# Reading a Nanobody Interface, Change by Change

## The target and its site

Our target is a chromosome organization and biogenesis-related protein from the fungus Trichosporon asahii var. asahii, and the sequence we work with may be only one domain of it.

Target sequence: MADPSSSGSGPRQLPVNLFTRSDSYAIPQSTYFIPADWRRFQLSELINKVLGHGGDSGVAPVPFDFVVEGEVLRGSLENWVKRHRGDDEETAISIEYMQSVMPPTEAGRWEQEDWVSGISLQRKG

The binder is a nanobody, a single antibody domain that makes contact mostly through three loops, CDR1, CDR2 and CDR3. Numbering simply runs along each chain, not by an antibody scheme.

Starting binder: QVQLQESGGGLVQAGGSLRLSCAASGSISSIGFMGWYRQAPGKEREFVATINSGGSTFYADSVKGRFTISRDNAKNTVYLQMNSLKPEDTAVYYCAVTFSLVMSVNGSADYWGQGTQVTVSS

Modelled complex:
């Protein structure tokens, strides 16, 4: 994640309401103002931080998937907003989160990628 | 350490206007959000409005369209223009500062002012 986009402009945030159907991972209901360029990874880090996972808790961070108003989040929040709301960044986005249940991808075997929403062929550079 | 000083509160008739100010001083580099909460007697403190360092604004539904938040980064001061005031806007208004790029309306801010009273008579 080393790229030129992290400077220059002021931050942009989007209003988000986060909820889950899992009692174990429920966080206090609130509206969060979240950087618009966040993706699944950063959102998972936030949920884990609010849950107190990691650090002195003794509980390892949990990977989460996100469903944004019925659609699995595959890119950034701002990409979703552009596709569904145009330039309207003021209306809160309702996001359901849930523990990821993807099996590990074997090296060199990507035939199952069509059912694994979180695994991408991104080059790490 | 950060110090926050609110001003501009007072008594106003319903339908009137007030402008609140909050100046931040001290260790104020990289403030992410400056904003306002309010607390009416017997109620929990509630979010009113916030503005990030880039000028993006966010409002509670109960004040949207009536209140306008703005920020002077050179003075590290946030303003709340409150128009069309209603008796239910009566509360102590608190300035709040958050250094993070993520904010929760139910969450704790990093620093709070001491509050300024706004009273809207009917």
């Amino acid at each position: 994640m080393a790229d030129p986009s992290s400077s220059g402009s002021g931050p942009r945030q989007l209003p988000v309401n986060l909820f889950t159907r899992s009692d174990s991972y429920a966080i206090p209901q609130s509206t969060y103002f979240i950087p618009a360029d966040w993706r699944r990874f950063q959102l998972s880090e936030l949920i884990n931080k609010v849950l107190g996972h990691g650090g002195d808790s003794g509980v390892a961070p949990v990977p989460f998937d996100f469903v944004v108003e019925g659609e699995v989040l595959r890119g950034s929040l701002e990409n979703w907003v552009k596709r569904h709301r145009g330039d309207d960044e003021e209306t809160a986005i309702s996001i359901e989160y849930m523990q990821s249940v993807m099996p590990p991808t074997e090296a060199g075997r990507w035939e199952q990628e069509d059912w694994v929403s979180g695994i991408s062929l991104q080059r790490k550079g | 350490q950060v110090q926050l000083q609110e001003s501009g509160g007072g008594l106003v008739q319903a339908g009137g206007s007030l402008r609140l100010s909050c100046a931040a001083s001290g260790s104020i580099s990289s403030i992410g959000f400056m904003g306002w909460y309010r607390q009416a007697p017997g109620k929990e403190r509630e979010f009113v409005a916030t503005i990030n360092s880039g000028g993006s604004t966010f409002y509670a539904d109960s004040v949207k369209g009536r209140f306008t938040i703005s920020r002077d980064n050179a003075k590290n001061t946030v303003y709340l223009q409150m128009n069309s005031l209603k008796p239910e806007d009566t509360a102590v208004y608190y300035c709040a500062v958050t250094f993070s790029l993520v904010m929760s309306v139910n969450g704790s801010a990093d620093y709070w002012g001491q509050g300024t009273q706004v009273t809207v008579s009917s």

Everything here, structures and outcomes alike, is computed by a structure prediction model; no experiment has tested it.

The site has two characters. One is greasy: the target's P15, F33, P35, W38 and L46. The other is polar: a flexible stretch from S5 to R12 leading into Q13, and a loop from Q29 to T31. Because both chains have an F33, I will always say whose I mean.

In the starting model, the binder's F33 in CDR1 and its T50 and F58 in CDR2 pack around the target's F33. N52 in CDR2 hydrogen-bonds to Q13 and to the backbone of P11. CDR3, from L101 to N106, runs past P11, the target's F33 and S30. This design is our first current lead.

## The greasy patch around the target's F33

We begin with two changes together: F to L at position 58 in CDR2, and L to A at position 101 in CDR3. The variant performs level with the current lead in silico, so the lead stays. L58 still packs on the target's P15 and F33 but leaves Q13. A101 gives up packing on P11, yet its backbone keeps its hydrogen bond to Q13. The side chain of N52 loses its bond to Q13, while S56 gains one to that residue's backbone. Perhaps these gains and losses roughly cancel.

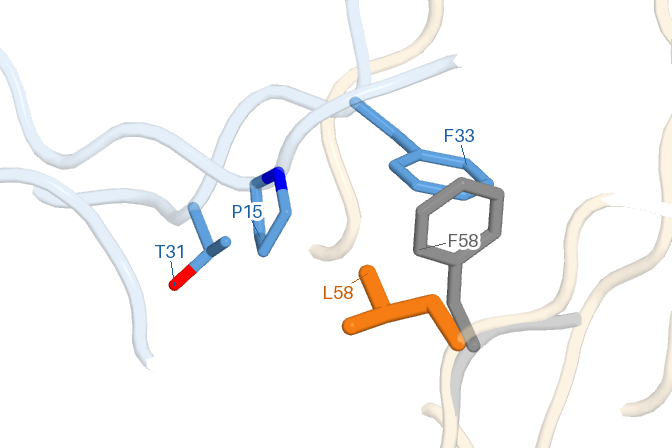
F to L at position 58, with the old side chain in gray, the new one in orange and the target's P15, T31 and F33 in blue. The close-ups each come from a single predicted structure, whose polar contacts are dashed; the text goes by what most predictions agree on, which may be fewer bonds.

The next variant carries V to I at position 102 and N to Q at position 106, both in CDR3. It underperforms the lead in silico by a wide margin, and the lead stays. Before the changes, V102 packs on P35, W38 and L46, while N106 hydrogen-bonds to S30 and to the backbone of Q29. Afterward the model cannot settle on a placement, so there are no new contacts to read. Each new side chain is one carbon longer, and a snug fit may not allow that, but the pair cannot be separated.

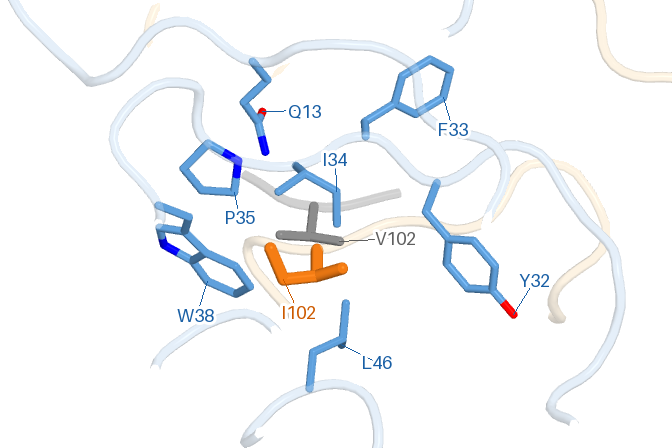
V to I at position 102, near the target's Q13, Y32, F33, I34, P35, W38 and L46.

Now three changes: F to V at position 33, T to K at position 50, and L to F at position 101. In silico, this variant falls far short of the lead, which is kept. The old F33 and T50 pack on the target's F33, and L101 packs on P11. With all three replaced, the predicted binding position is lost. K50 would bring a positive charge to a greasy neighborhood, a plausible problem, though any of the three could be responsible.

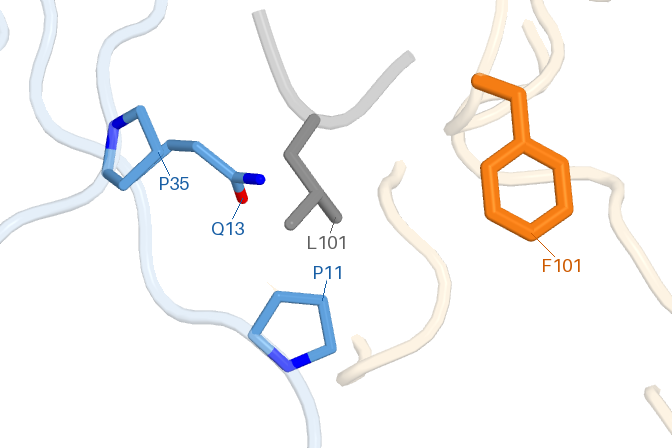
L to F at position 101, with the variant laid onto the earlier pose beside the target's P11, Q13 and P35.

## The S30 loop and the stretch from S7 to Q13

Here a single residue changes, S to D at position 104 in CDR3. The variant outperforms the current lead in silico and becomes the new lead. S104 hydrogen-bonds to S30 and packs on Y32; D104 keeps both contacts and adds a hydrogen bond to Y32. Nearby, N106 gains a side-chain bond to S30, although V105 loses its backbone bond there and V102 leaves L46. The likely reason is that a carboxylate is a strong hydrogen-bonding partner for the hydroxyls of S30 and Y32.

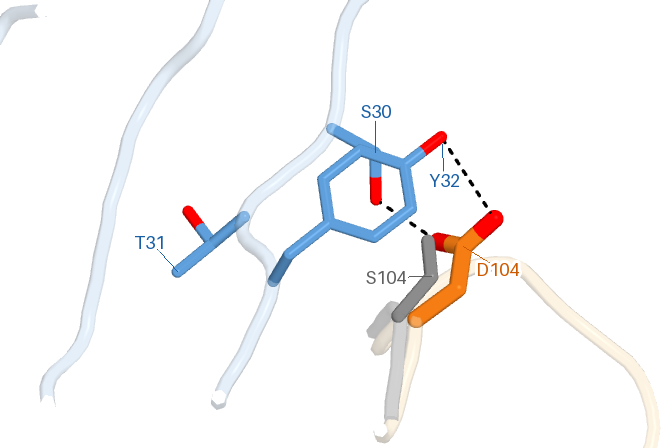
S to D at position 104, facing the target's S30, T31 and Y32.

Back in CDR1, F to L at position 33 is tested alone. It underperforms the lead by a large margin in silico, and D104 goes forward without it. The binder's F33 packs on Q13 and the target's F33. With leucine, the model finds no placement it trusts. Leucine is greasy too, so greasiness alone does not seem to be enough; in this setting the aromatic ring may matter.

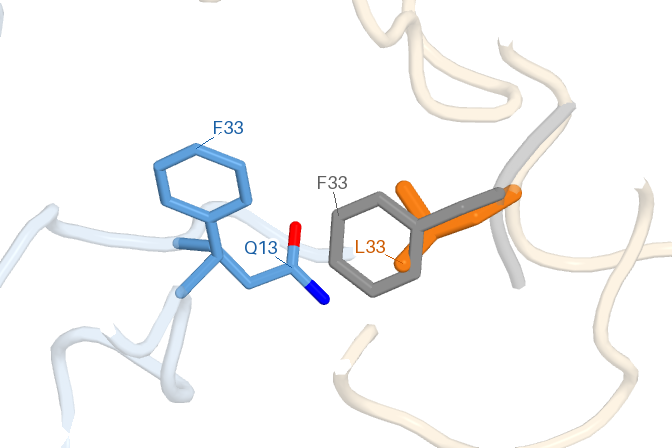
F to L at position 33, with the variant laid onto the earlier pose beside the target's Q13 and F33.

In CDR2, the change is S to R at position 53. In silico the variant is about even with the lead, which remains in place. S53 only grazes P11, and R53 only grazes S9. A long, charged side chain can probably point into water here, costing little and earning little.

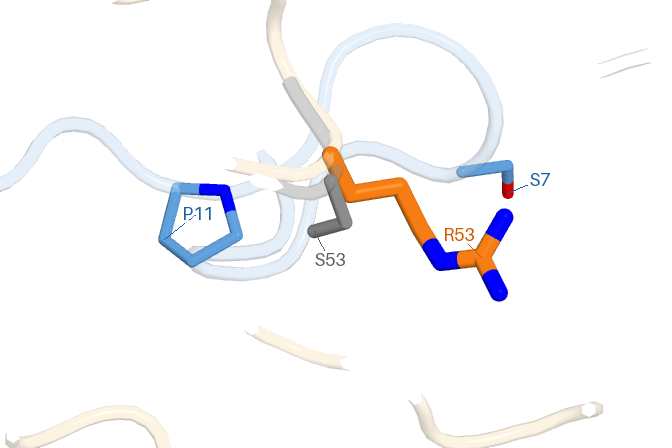
S to R at position 53, near the target's S7 and P11.

Two changes come next, F to G at position 33 and N to Y at position 52. The variant underperforms in silico, and badly; the lead is unchanged. The old F33 packs on Q13 and the target's F33, while N52 hydrogen-bonds to Q13 and the backbone of P11. The variant yields no dependable pose. Glycine has no side chain with which to pack, and tyrosine is much bulkier than asparagine, so either change could do the damage.

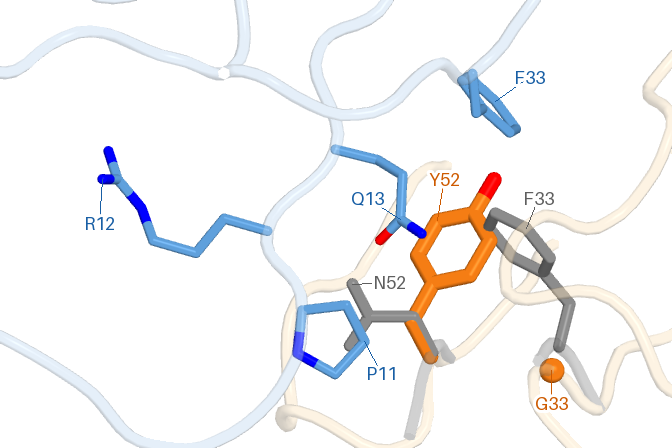
N to Y at position 52 and F to G at position 33, with the variant laid onto the earlier pose beside the target's P11, R12, Q13 and F33.

The following pair is N to S at position 52 and D to P at position 104. This variant also lands far below the lead in silico, so N52 and D104 stay. S52 keeps the bond to Q13 but loses the one to the backbone of P11. P104 still packs on Y32 but gives up the hydrogen bonds to S30 and Y32, as a proline side chain has no polar group to make them. That loss is a reasonable suspect, though S52 shares the blame.

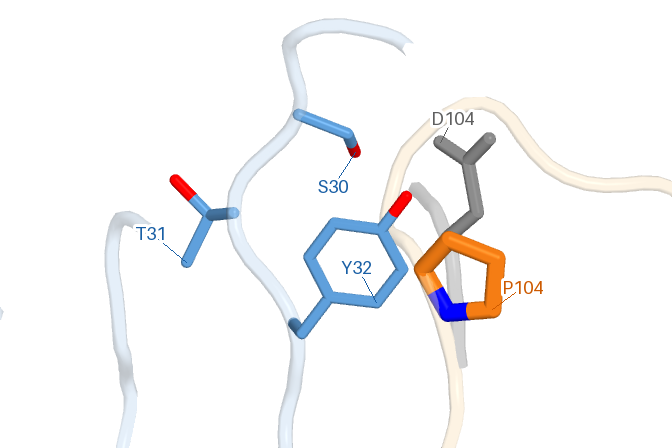
D to P at position 104, with the old binder laid onto the new pose near the target's S30, T31 and Y32.

## Across the strands, from Q13 to P15 and Y32 to P35

Three changes arrive together: G to K at position 32 in CDR1, F to Y at position 58 in CDR2, and F to L at position 99 in CDR3. The variant outperforms the lead in silico, and all three are carried forward. Positions 32 and 99 make no steady contact with the target before or after. Y58 keeps F58's packing on Q13 and the target's F33, adds packing on P15, and hydrogen-bonds to the backbone of Q13. Tyrosine is an aromatic ring with a hydroxyl, which suits this mixed spot, but the contacts cannot rule out help from the other two.

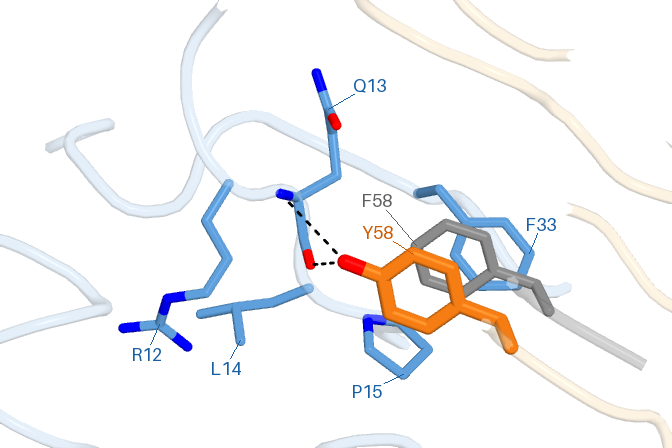
F to Y at position 58, among the target's R12, Q13, L14, P15 and F33.

On this new lead, F to L at position 33 is combined with N to S at position 52. The result in silico is much worse than the lead, and neither change is kept. The old F33 packs on Q13 and the target's F33, and N52 hydrogen-bonds to Q13. Once both are replaced, no reliable pose emerges. The smaller side chains may simply hold less of the surface, but the pair does not tell us which one matters more.

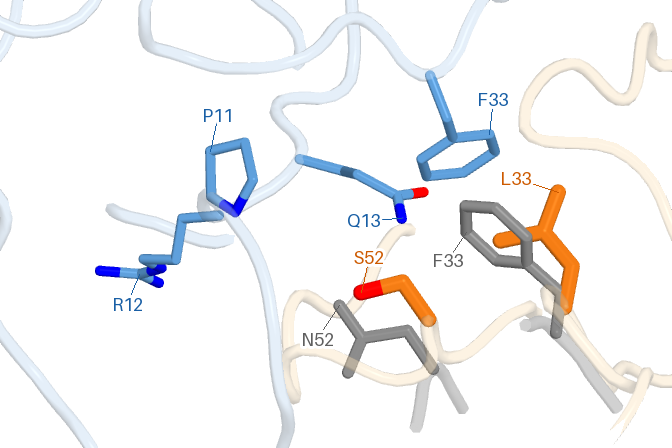
N to S at position 52 and F to L at position 33, near the target's P11, R12, Q13 and F33.

Position 33 changes from F to L again, now together with M to W at position 103 in CDR3. The variant outperforms the lead in silico and takes its place. L33 packs on the target's F33 but no longer on Q13. W103 keeps its backbone-to-backbone hydrogen bond with the target's F33, though its side chain shows no packing there. Elsewhere, N52 now packs on Q13, S56 bonds to that residue's backbone, and Y58 reaches T31. Perhaps the large tryptophan makes up for the smaller leucine; W103 without L33 is untested.

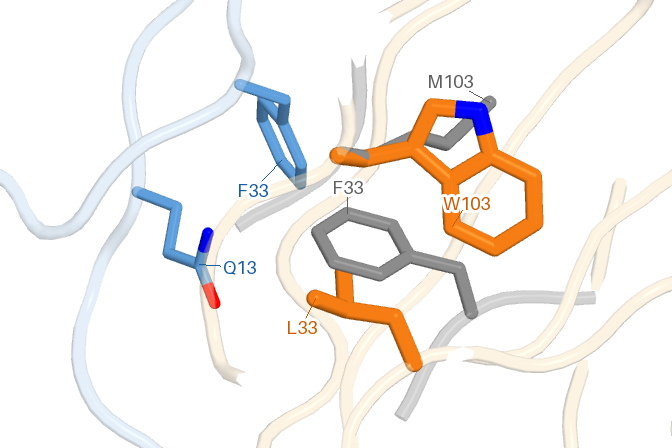
M to W at position 103 and F to L at position 33, beside the target's Q13 and F33.

N to Y at position 52 now appears alone. It underperforms the lead in silico by a wide margin, and N52 is retained. That asparagine hydrogen-bonds to Q13 and the backbone of P11, and packs on Q13. With tyrosine, the model offers no pose firm enough to interpret. Since nothing else changes, tyrosine itself is the problem in this lead, most likely because of its bulk.

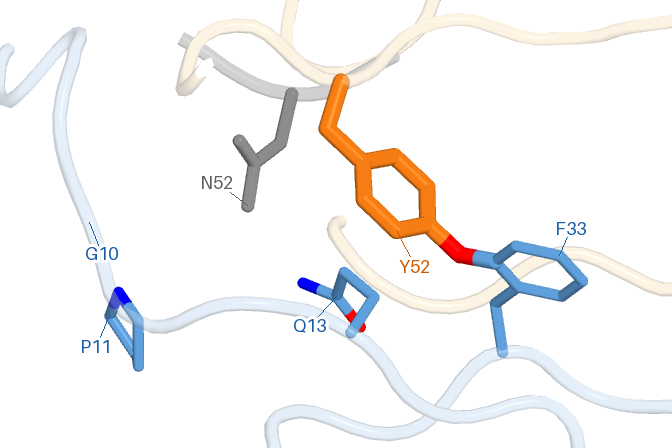
N to Y at position 52, near the target's G10, P11, Q13 and F33.

## CDR2 on the N-terminal loop, CDR3 on the target's F33

Three CDR2 changes are made at once: N to L at position 52, S to N at position 53, and S to W at position 56. The variant does far worse than the lead in silico and is set aside. N53 does gain hydrogen bonds, from its side chain to the backbone of G10 and P11 and from its own backbone to Q13. But L52 cannot replace asparagine's side-chain hydrogen bonds, W56 keeps only its packing on R12, and the whole pose shifts. L101 and V105 lose backbone bonds to Q13 and S30. The blame belongs to the set, not to one member.

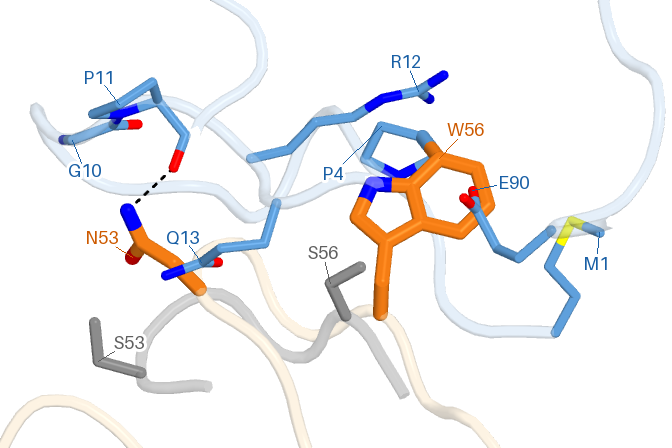
S to N at position 53 and S to W at position 56, with the old binder laid onto the new pose near the target's M1, P4, G10, P11, R12, Q13 and E90.

In CDR3, W to Y at position 103 is a single change. In silico the variant trails the lead by a wide margin, so W103 stays. Y103 keeps the backbone pairing with the target's F33 and even packs on it. Meanwhile N52 loses its packing on Q13, S56 its bond to that residue's backbone, and V102 its packing on I34. Those distant losses fit a poorer result, but the local contacts do not explain its size.

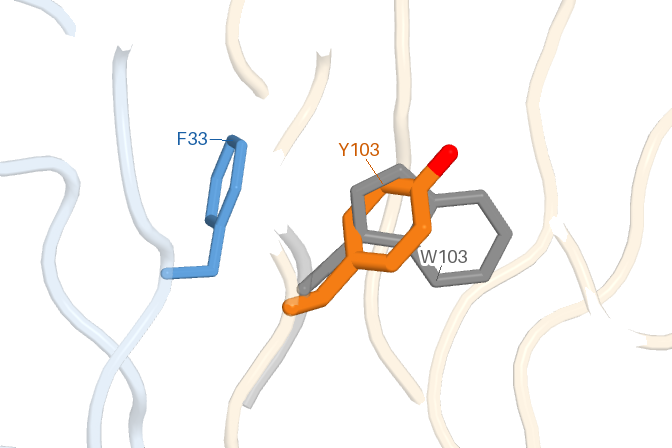
W to Y at position 103, beside the target's F33.

Another variant pairs Y to L at position 58 with V to M at position 102. It underperforms the lead in silico, again by a large margin, and both old residues remain. Y58 packs on P15, T31 and the target's F33; V102 packs on I34 and W38. The model reaches no confident arrangement for the pair. Methionine is longer than valine and leucine lacks tyrosine's ring, so both are suspects.

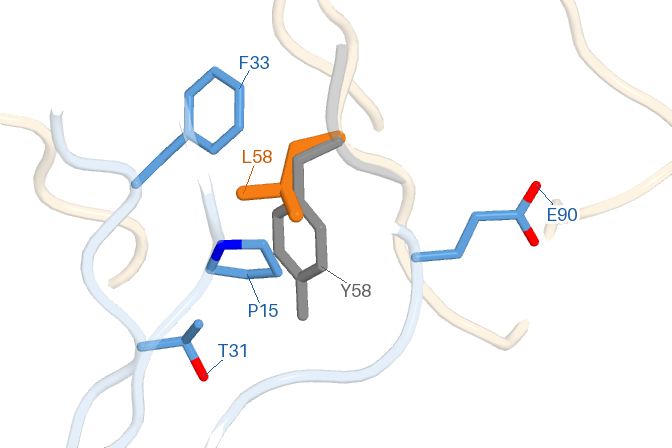
Y to L at position 58, with the variant laid onto the earlier pose beside the target's P15, T31, F33 and E90.

The best design overall is therefore the lead that first combined L33 with W103. It also carries K32, Y58, L99 and D104, and it outperforms the starting binder by a wide margin in silico.

Final binder: QVQLQESGGGLVQAGGSLRLSCAASGSISSIKLMGWYRQAPGKEREFVATINSGGSTYYADSVKGRFTISRDNAKNTVYLQMNSLKPEDTAVYYCAVTLSLVWDVNGSADYWGQGTQVTVSS

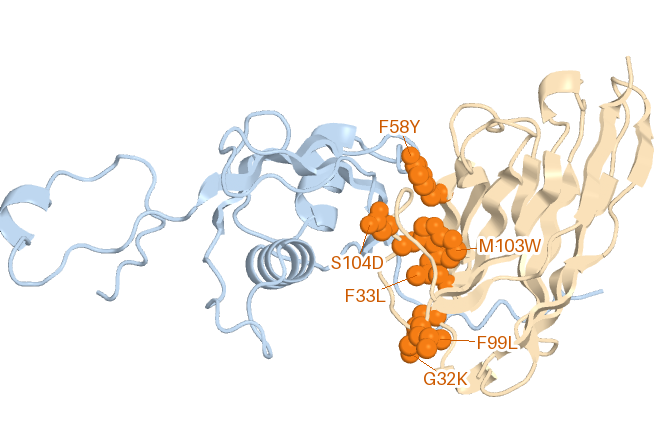
The whole final complex, with the target in pale blue, the binder in pale orange and the side chains that differ from the start as orange spheres.

## What this target wants from a binder

The predictions favor a polar grip at both ends of the site and a carefully matched greasy center.

At position 104, they favor aspartate, which hydrogen-bonds to S30. Proline fails there, though in company with another change. At position 52, keep asparagine for Q13 and the backbone of P11. Tyrosine fails there on its own; serine and leucine appear only in failing combinations. At position 106, asparagine holds the S30 loop, and the longer glutamine is suspect but not isolated.

In the center, treat positions 33 and 103 as a pair. Leucine at 33 fails beside methionine but succeeds beside tryptophan, and tyrosine cannot stand in for that tryptophan. Valine at 102 suits the patch near I34 and W38; longer isoleucine and methionine fail, each alongside another change. Position 58 seems to welcome tyrosine, but leucine there gives mixed results, never alone.

Position 53 tolerates arginine, so it offers freedom more than grip. Be wary of a lysine at 50 or a tryptophan at 56, since each appears in a failing group. As for K32 and L99, they came along with Y58 and touch nothing steadily, so their value remains open.